# Fitting a nanobody to a DUF5615 family PIN-like protein

A site that mixes greasy and polar groups poses an awkward chemical problem. Covering leucines and phenylalanines is usually rewarding, but any amide or hydroxyl buried along the way loses its water and needs a new hydrogen-bond partner. Our target, a DUF5615 family PIN-like protein from a Candidatus Pacearchaeota archaeon, offers such a mixture across helices and loops.

The binder is a 114-residue nanobody. Every structure and binding outcome here is a prediction from computer models, with nothing measured.

Target: MLPSNIPKLLCDANIPYKLSNLLKKQGFDIIEPPSFAKDSEVAELSNSENRVILTFDRHFGNINLFPPEKYSGIVFIRIMPPLINSVFLSLTNLFNSVKSSEFKGKLFILSLAGFRVFPKSGR

Starting nanobody: QVQLVESGGGLVQVGGSLRLSCVVSGSLFSLGMVGWYRQAPGKRREMVADIKLTGKINYAGSVKGRFTISRDNAKKTSYLQMNNVKPEDTGVYYCRLSVFDDYWGQGTQVTVSS

A model of the two together, with the target as the first chain:
Amino acid sequence: MLPSNIPKLLCDANIPYKLSNLLKKQGFDIIEPPSFAKDSEVAELSNSENRVILTFDRHFGNINLFPPEKYSGIVFIRIMPPLINSVFLSLTNLFNSVKSSEFKGKLFILSLAGFRVFPKSGR
Amino acid sequence: QVQLVESGGGLVQVGGSLRLSCVVSGSLFSLGMVGWYRQAPGKRREMVADIKLTGKINYAGSVKGRFTISRDNAKKTSYLQMNNVKPEDTGVYYCRLSVFDDYWGQGTQVTVSS
């Protein structure tokens, strides 16, 4: 089967430790940025290691502040309430639906109903 | 509300093959790690094989090359293919699903005879 269909991850500081540990337990390759890392350092770490950023921070959903093309992928989690089980299930659905190679340069906005992608790609 | 039901156990001759199945009820099957454990009489339960949500597979050294774990998310089923079985493979085999909590089956007996 396709274990390479799951991207490597970089958790923003706002991701609960309980969620990041659950992902690690399930076999995800996930790291956290250093404490007090600047946005530029998070971008550098994401790109140098080809990691998709997971974040609850709504400003990562602002394409003017965080242009998706500068990153190896951004998943902005917009799930209310942000129950760990709900977020985990939505993330696994996302990773089952999207190939790891299709995250680069894109912003995914994740909700309970599914996800939206920016920029929208013709192909 | 998650139930795991193992099947396929029984008597098998040394060097033979046996395929165990674990059918999982409920929606959680595709969301977690699936594993097989075994317990021989007088021994502790031990991991035999697991397959992580990401597809990473681990085997106990004693079964590597002889056993193959797989999962079929559409059928909510995990399989353990046991080839070239040995007397030390005798025991009760348990299926495990690990998502938020651990869920265990009741086990299926495998007996390897000479």

Residues are numbered sequentially along each chain, without an antibody numbering scheme. Each variant makes one swap in the template, the best design so far, and is compared with it.

1. The swap p.Phe100Leu removes a ring in the binder's CDR3 loop that rests against target Leu22, Asn85, Phe88 and Leu89. It appears to impair predicted binding, so the template stays. The variant cannot be placed reliably on the target, leaving its contacts unknown. Leucine is still hydrophobic, but may lack the reach and flat face this patch suits.

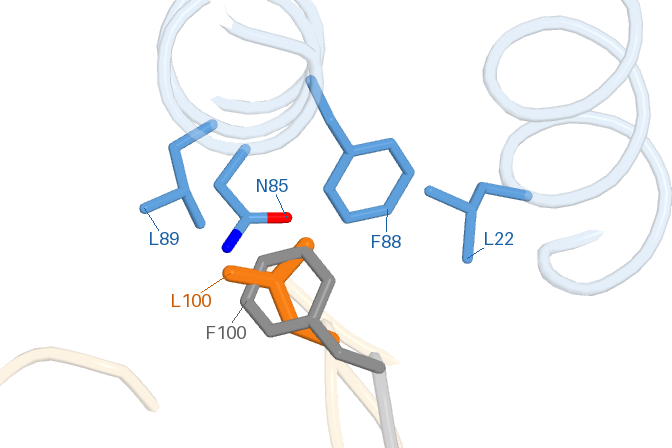
The p.Phe100Leu swap, with the old side chain in gray, the new one in orange, and target Leu22, Asn85, Phe88 and Leu89 in blue. Only one of the repeated predictions is pictured each time, with dashes for its possible hydrogen bonds; the discussion ignores those that don't recur across predictions.

2. In CDR1, p.Met33His changes a residue whose backbone hydrogen-bonds to target Gln26. My read of the prediction is a probable loss in affinity, and methionine stays. No trustworthy complex emerges. Histidine has the same backbone groups, so its stiffer, more polar side chain is the likely problem.

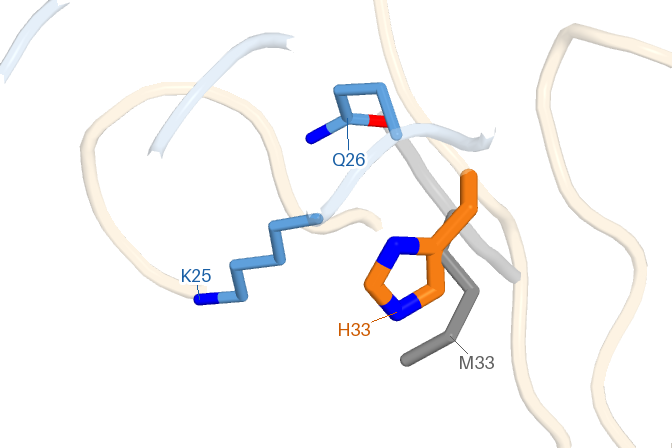
The p.Met33His swap beside target Lys25 and Gln26.

3. In CDR2, p.Leu53Phe enlarges a residue that touches target Gln26, Phe28 and Thr92 and shares a backbone-to-backbone hydrogen bond with Gln26. Once it is introduced, the modelled interaction strengthens, and this variant becomes the template. Phe53 keeps those contacts and reaches target Phe95 and Asn96, while binder Thr54 gains its own backbone-to-backbone bond with Gln26. The ring probably fills space that leucine leaves empty.

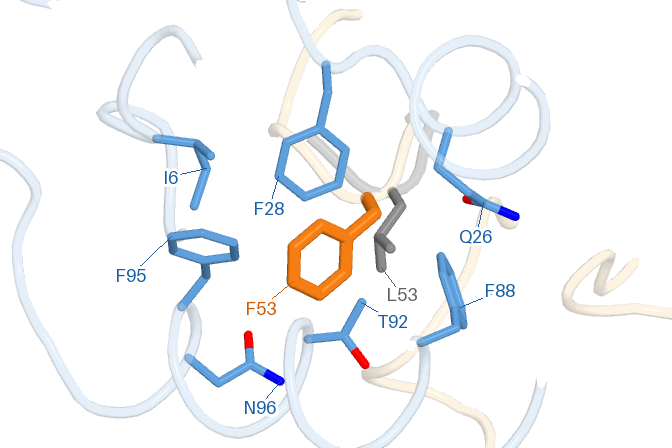
The p.Leu53Phe swap among target Gln26, Phe28, Thr92, Phe95 and Asn96.

4. Next door, p.Thr54Leu replaces a threonine that touches target Ile6, Gly27 and Phe28, bonding to the Gln26 backbone through its own backbone and to the Gly27 backbone through its hydroxyl. Taken on its own, the swap is predicted to disfavor binding strongly, and it is dropped. The model finds no convincing arrangement. Losing the hydroxyl and adding bulk could both contribute.

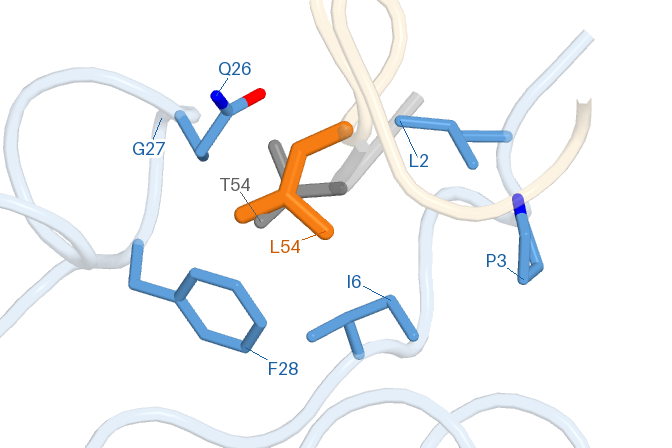
The p.Thr54Leu swap near target Ile6, Gln26, Gly27 and Phe28.

5. With p.Phe100Tyr, a hydroxyl joins the ring lying against target Leu22, Asn85, Phe88 and Leu89. The predicted call is enhanced binding, so Tyr100 joins Phe53 in the template. Tyrosine touches only Asn85 and Leu89, so the contacts do not explain the gain. Perhaps a ring with a polar tip suits a partly exposed position.

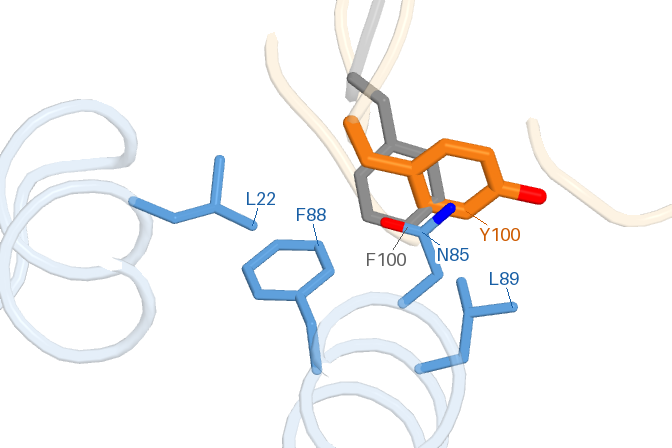
The p.Phe100Tyr swap with target Leu22, Asn85, Phe88 and Leu89.

6. The swap p.Met33Leu puts a branched side chain on the CDR1 residue whose backbone bonds to target Gln26. Its computed classification is roughly affinity-neutral, and the template keeps methionine. Leu33 makes the same backbone bond, suggesting that another nonpolar side chain of similar size can support it.

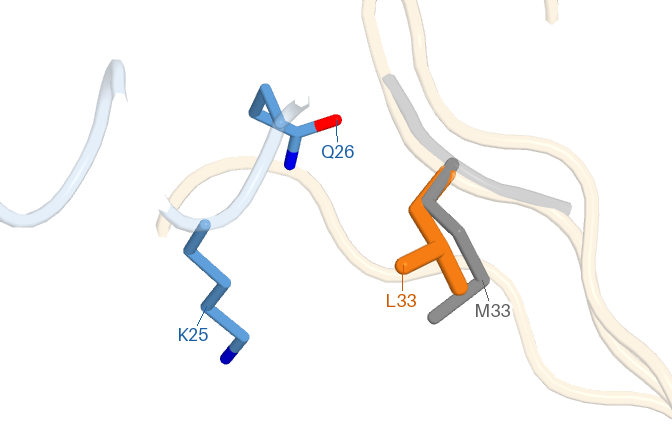
The p.Met33Leu swap beside target Lys25 and Gln26.

7. With p.Phe53Ser, a small polar side chain replaces the ring that, in the current template, contacts target Ile6, Gln26, Phe28, Thr92, Phe95 and Asn96. This appears to impair modelled binding severely, and Phe53 stays. There is no dependable structure to inspect, but serine would probably leave this largely hydrophobic patch unfilled.

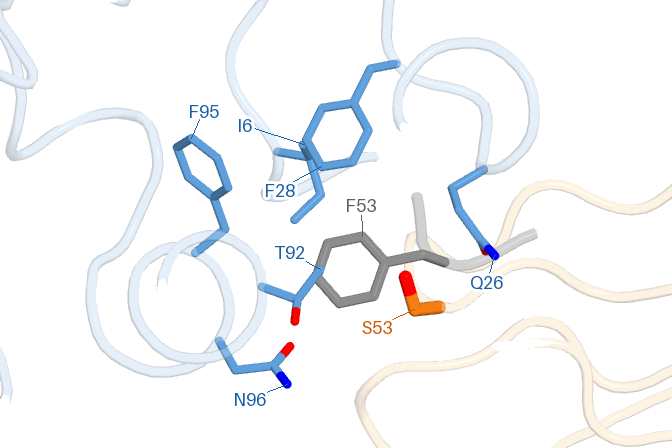
The p.Phe53Ser variant laid onto the template's pose, with target Ile6, Gln26, Phe28, Thr92, Phe95 and Asn96.

8. In CDR2, p.Lys52Tyr exchanges a lysine lying along target Gln26 and Gly27 for an aromatic residue. I read the prediction as a probable large loss in affinity, so the template is unchanged. How the variant would sit is unresolved. A rigid ring may not fit where a flexible chain does, or the positive charge may matter.

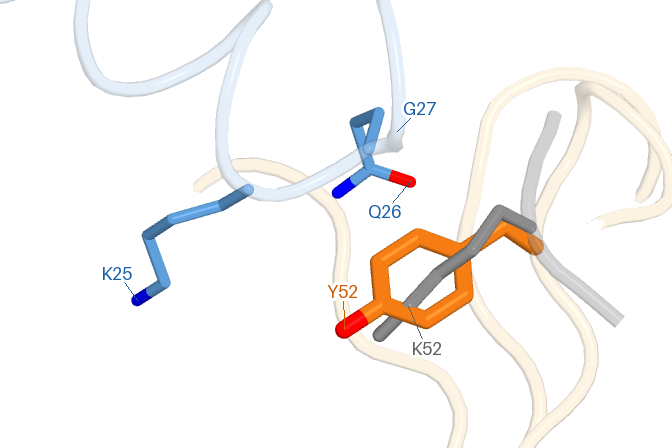
The p.Lys52Tyr swap near target Lys25, Gln26 and Gly27.

9. The swap p.Gly32Gln adds a side chain to a CDR1 residue that only grazes target Gln26. With it in place, the predicted interaction weakens sharply, and glycine stays. No reliable complex forms in the model. Glycine's slight contact cannot explain this, but the loop may need its small size or unusual backbone freedom.

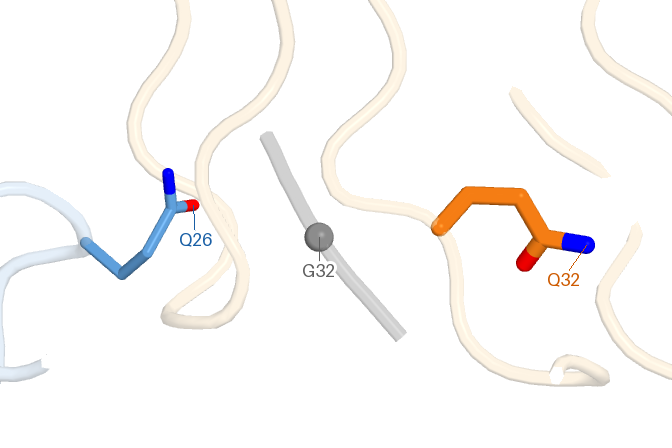
The p.Gly32Gln swap next to target Gln26.

10. With p.Met33Asn, a short amide side chain goes onto the backbone that bonds to target Gln26. By itself, it appears to disfavor predicted binding heavily and is set aside. Its contacts cannot be assigned with confidence. Since leucine is tolerated while histidine and asparagine are not, binder position 33 probably needs nonpolar character, perhaps to support the loops.

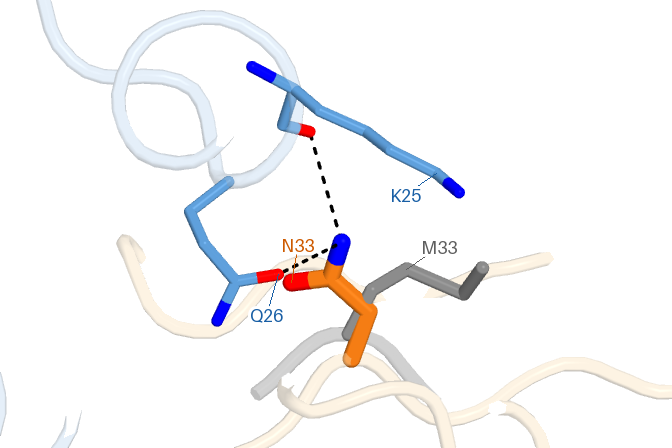
The p.Met33Asn swap beside target Lys25 and Gln26.

11. In CDR3, p.Val99Ile adds one carbon to a residue that touches target Phe88 and bonds through its backbone to Gln26. The predicted call is reduced binding, so valine stays. Ile99 keeps both interactions, and the contacts alone leave the loss unexplained. The space may simply be snug.

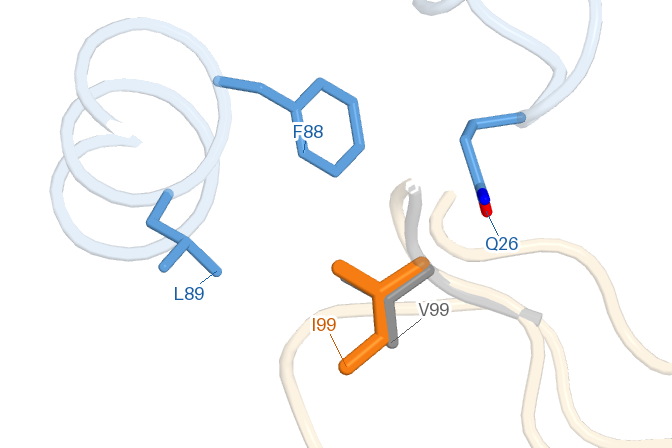
The p.Val99Ile swap with target Gln26, Phe88 and Leu89.

12. The swap p.Lys52Asn shortens and neutralizes the side chain resting on target Gln26 and Gly27. It is computed to be strongly affinity-reducing and is not kept. The variant has no credible placement. With both tyrosine and asparagine faring badly, lysine's flexible length, its charge or both seem to matter.

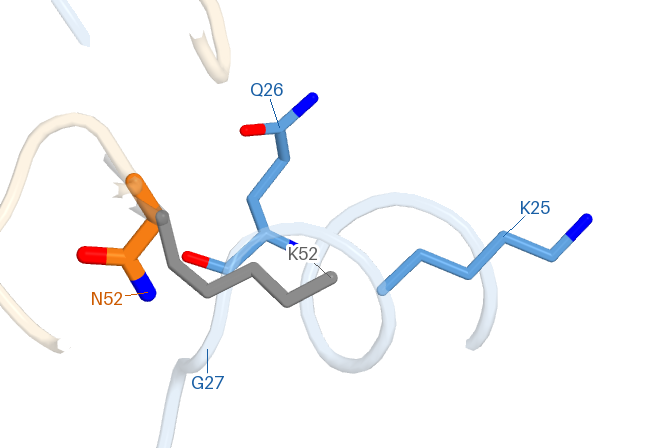
The p.Lys52Asn variant laid onto the template's pose, near target Lys25, Gln26 and Gly27.

13. With p.Thr54Glu, an acid replaces the threonine that touches target Ile6, Gly27 and Phe28 and bonds to the backbones of Gln26 and Gly27. It appears to impair computed binding greatly, and threonine stays. The bound geometry is uncertain. A longer, charged side chain would probably be costly to bury here, and a carboxylate cannot donate a hydrogen bond as a hydroxyl can.

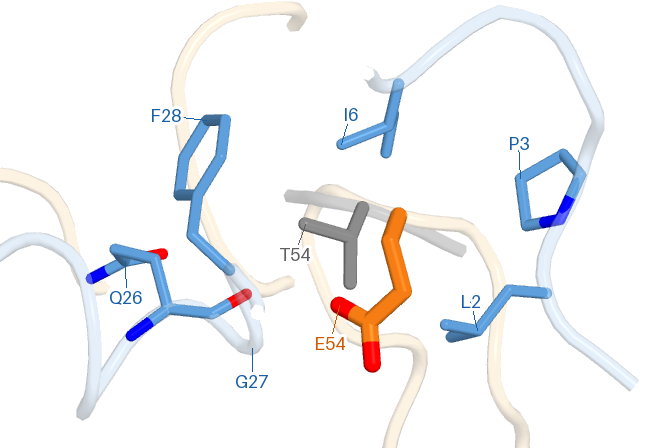
The p.Thr54Glu swap near target Ile6, Gln26, Gly27 and Phe28.

14. In CDR1, p.Ser30Thr adds a methyl group to a residue whose backbone bonds to target Asn96. My read of the model is that there is probably no real difference, and serine stays. Thr30 preserves the bond, which plausibly depends little on so modest a side-chain change.

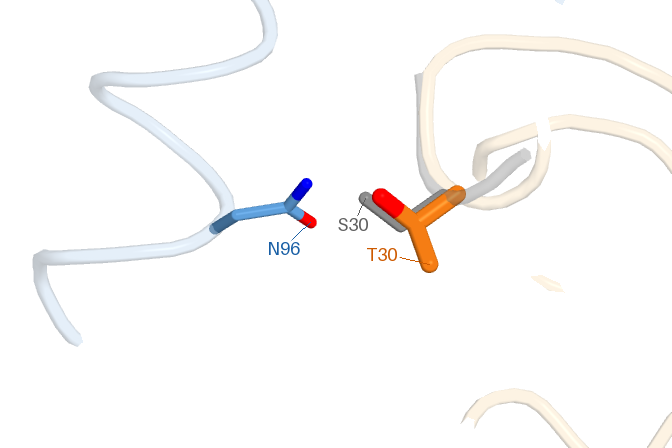
The p.Ser30Thr swap next to target Asn96.

15. The swap p.Thr54Ser removes a methyl group from the residue that meets target Ile6, Gly27 and Phe28 and bonds to the target backbone. Once it is made, the predicted interaction weakens, so Thr54 remains. Ser54 keeps the hydrogen bonds to Gln26 and Gly27 but loses touch with Ile6 and Phe28. The methyl therefore seems to supply useful packing, while the retained hydroxyl may explain why serine costs less than leucine or glutamate.

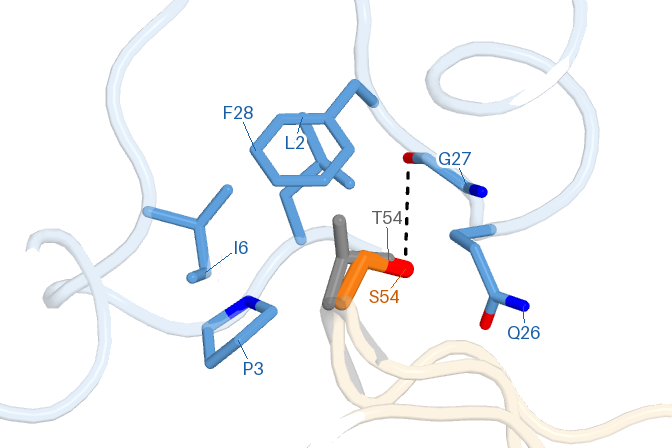
The p.Thr54Ser swap near target Ile6, Gln26, Gly27 and Phe28.

16. With p.Gly32Asp, a short acidic side chain appears where glycine brushes target Gln26. On its own, this is expected to disfavor binding strongly, and the template stands. The model cannot settle on a complex. Neutral glutamine also does badly, so crowding or loop strain is a likelier cause than charge alone.

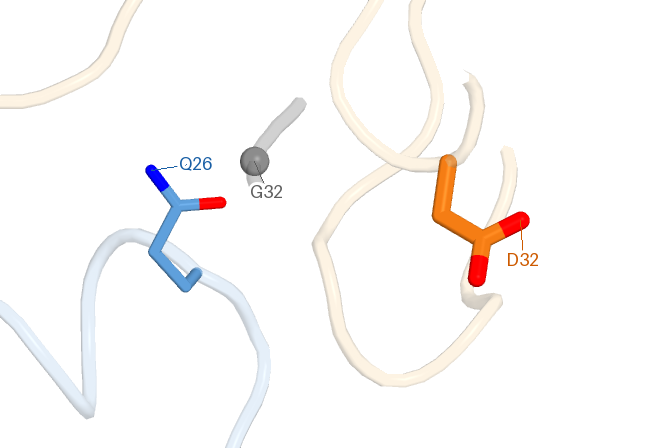
The p.Gly32Asp variant laid onto the template's pose, next to target Gln26.

17. The swap p.Val99Phe puts a ring on the residue that contacts target Phe88 and bonds through its backbone to Gln26. The predicted call is much reduced binding, and valine is retained. No firm contacts can be read from this model. The penalty grows from isoleucine to phenylalanine, which fits a size limit.

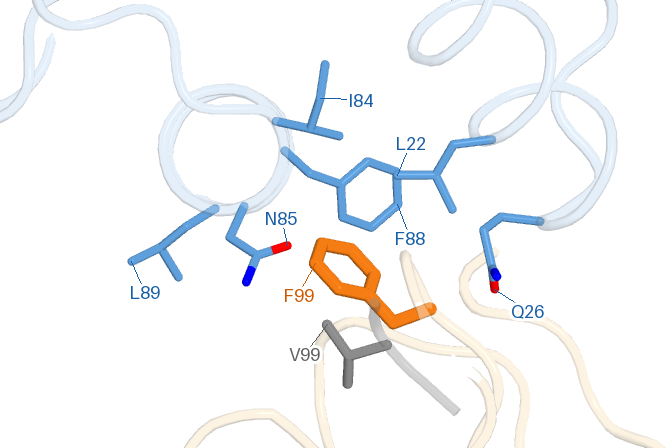
The p.Val99Phe swap among target Leu22, Gln26, Asn85, Phe88 and Leu89.

18. In CDR1, p.Leu31Ser trades a leucine touching target Leu89 and Thr92 for a small polar residue. Its computed classification is strongly affinity-enhancing, and it becomes the template. Ser31 hydrogen-bonds to target Thr92, while binder Leu28 now rests against target Leu89. The loop seems to gain a polar partner for Thr92 while another leucine takes over the hydrophobic job.

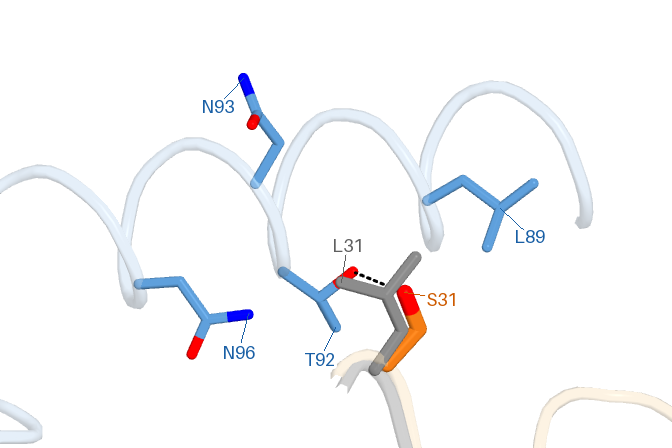
The p.Leu31Ser swap with target Leu89, Thr92, Asn93 and Asn96.

19. With p.Phe53Asn, an amide replaces the ring that contacts target Ile6, Gln26, Phe28, Thr92, Phe95 and Asn96, on a backbone bonded to Gln26. This appears to impair predicted binding severely, and Phe53 stays. The variant's position on the target is unreliable. As with serine, a small polar group probably cannot replace the ring's broad hydrophobic surface.

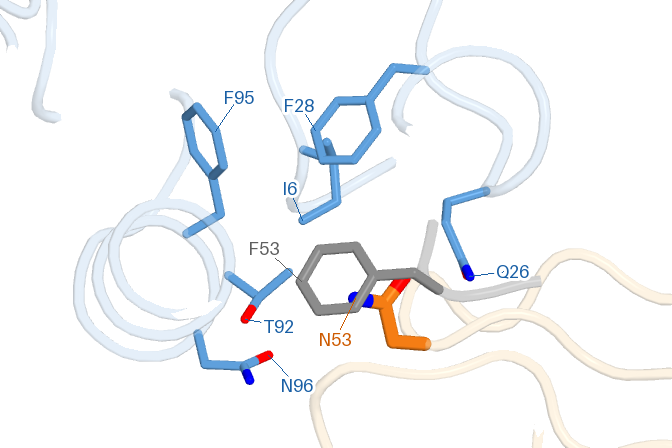
The p.Phe53Asn variant laid onto the template's pose, with target Ile6, Gln26, Phe28, Thr92, Phe95 and Asn96.

The best design overall is p.Leu31Ser/p.Leu53Phe/p.Phe100Tyr. It is predicted to bind far better than the starting nanobody, and its interface is modelled with confidence.

Final nanobody: QVQLVESGGGLVQVGGSLRLSCVVSGSLFSSGMVGWYRQAPGKRREMVADIKFTGKINYAGSVKGRFTISRDNAKKTSYLQMNNVKPEDTGVYYCRLSVYDDYWGQGTQVTVSS

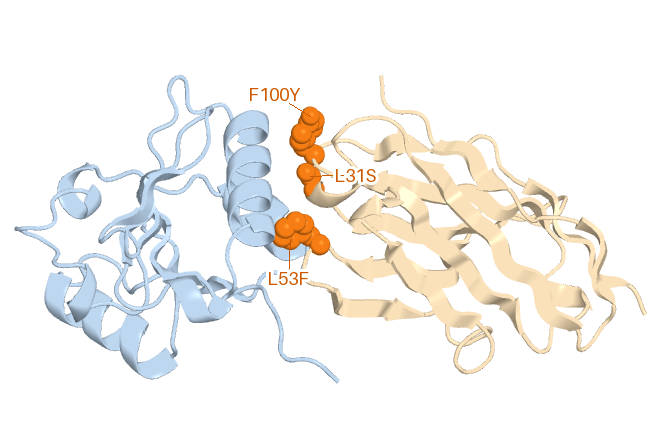
The whole final complex, with the target in pale blue, the binder in pale orange and the side chains that differ from the start as orange spheres.

So what does this target want? The predictions favor a binder that surrounds target Gln26 with backbone hydrogen bonds, supplied here by binder positions 33, 53, 54, 98 and 99 across all three CDR loops. Beside that network, they favor phenylalanine at binder position 53, reaching target Phe28 and Phe95, and threonine at 54, offering both a hydroxyl and a methyl. Along the helical surface, they prefer serine at binder position 31 to partner target Thr92, with binder Leu28 covering Leu89. Binder position 100 does best with a ring, tyrosine ahead of phenylalanine.

Elsewhere in the binder, the predictions favor keeping Gly32, Lys52 and Val99, with methionine or leucine at 33 and serine or threonine at 30. They argue against side chains at 32, extra bulk at 99, polar residues at 33, small polar residues at 53, and larger or charged ones at 54. Even where a residue meets the target mainly through its backbone, its side chain can matter a great deal to the predicted fit.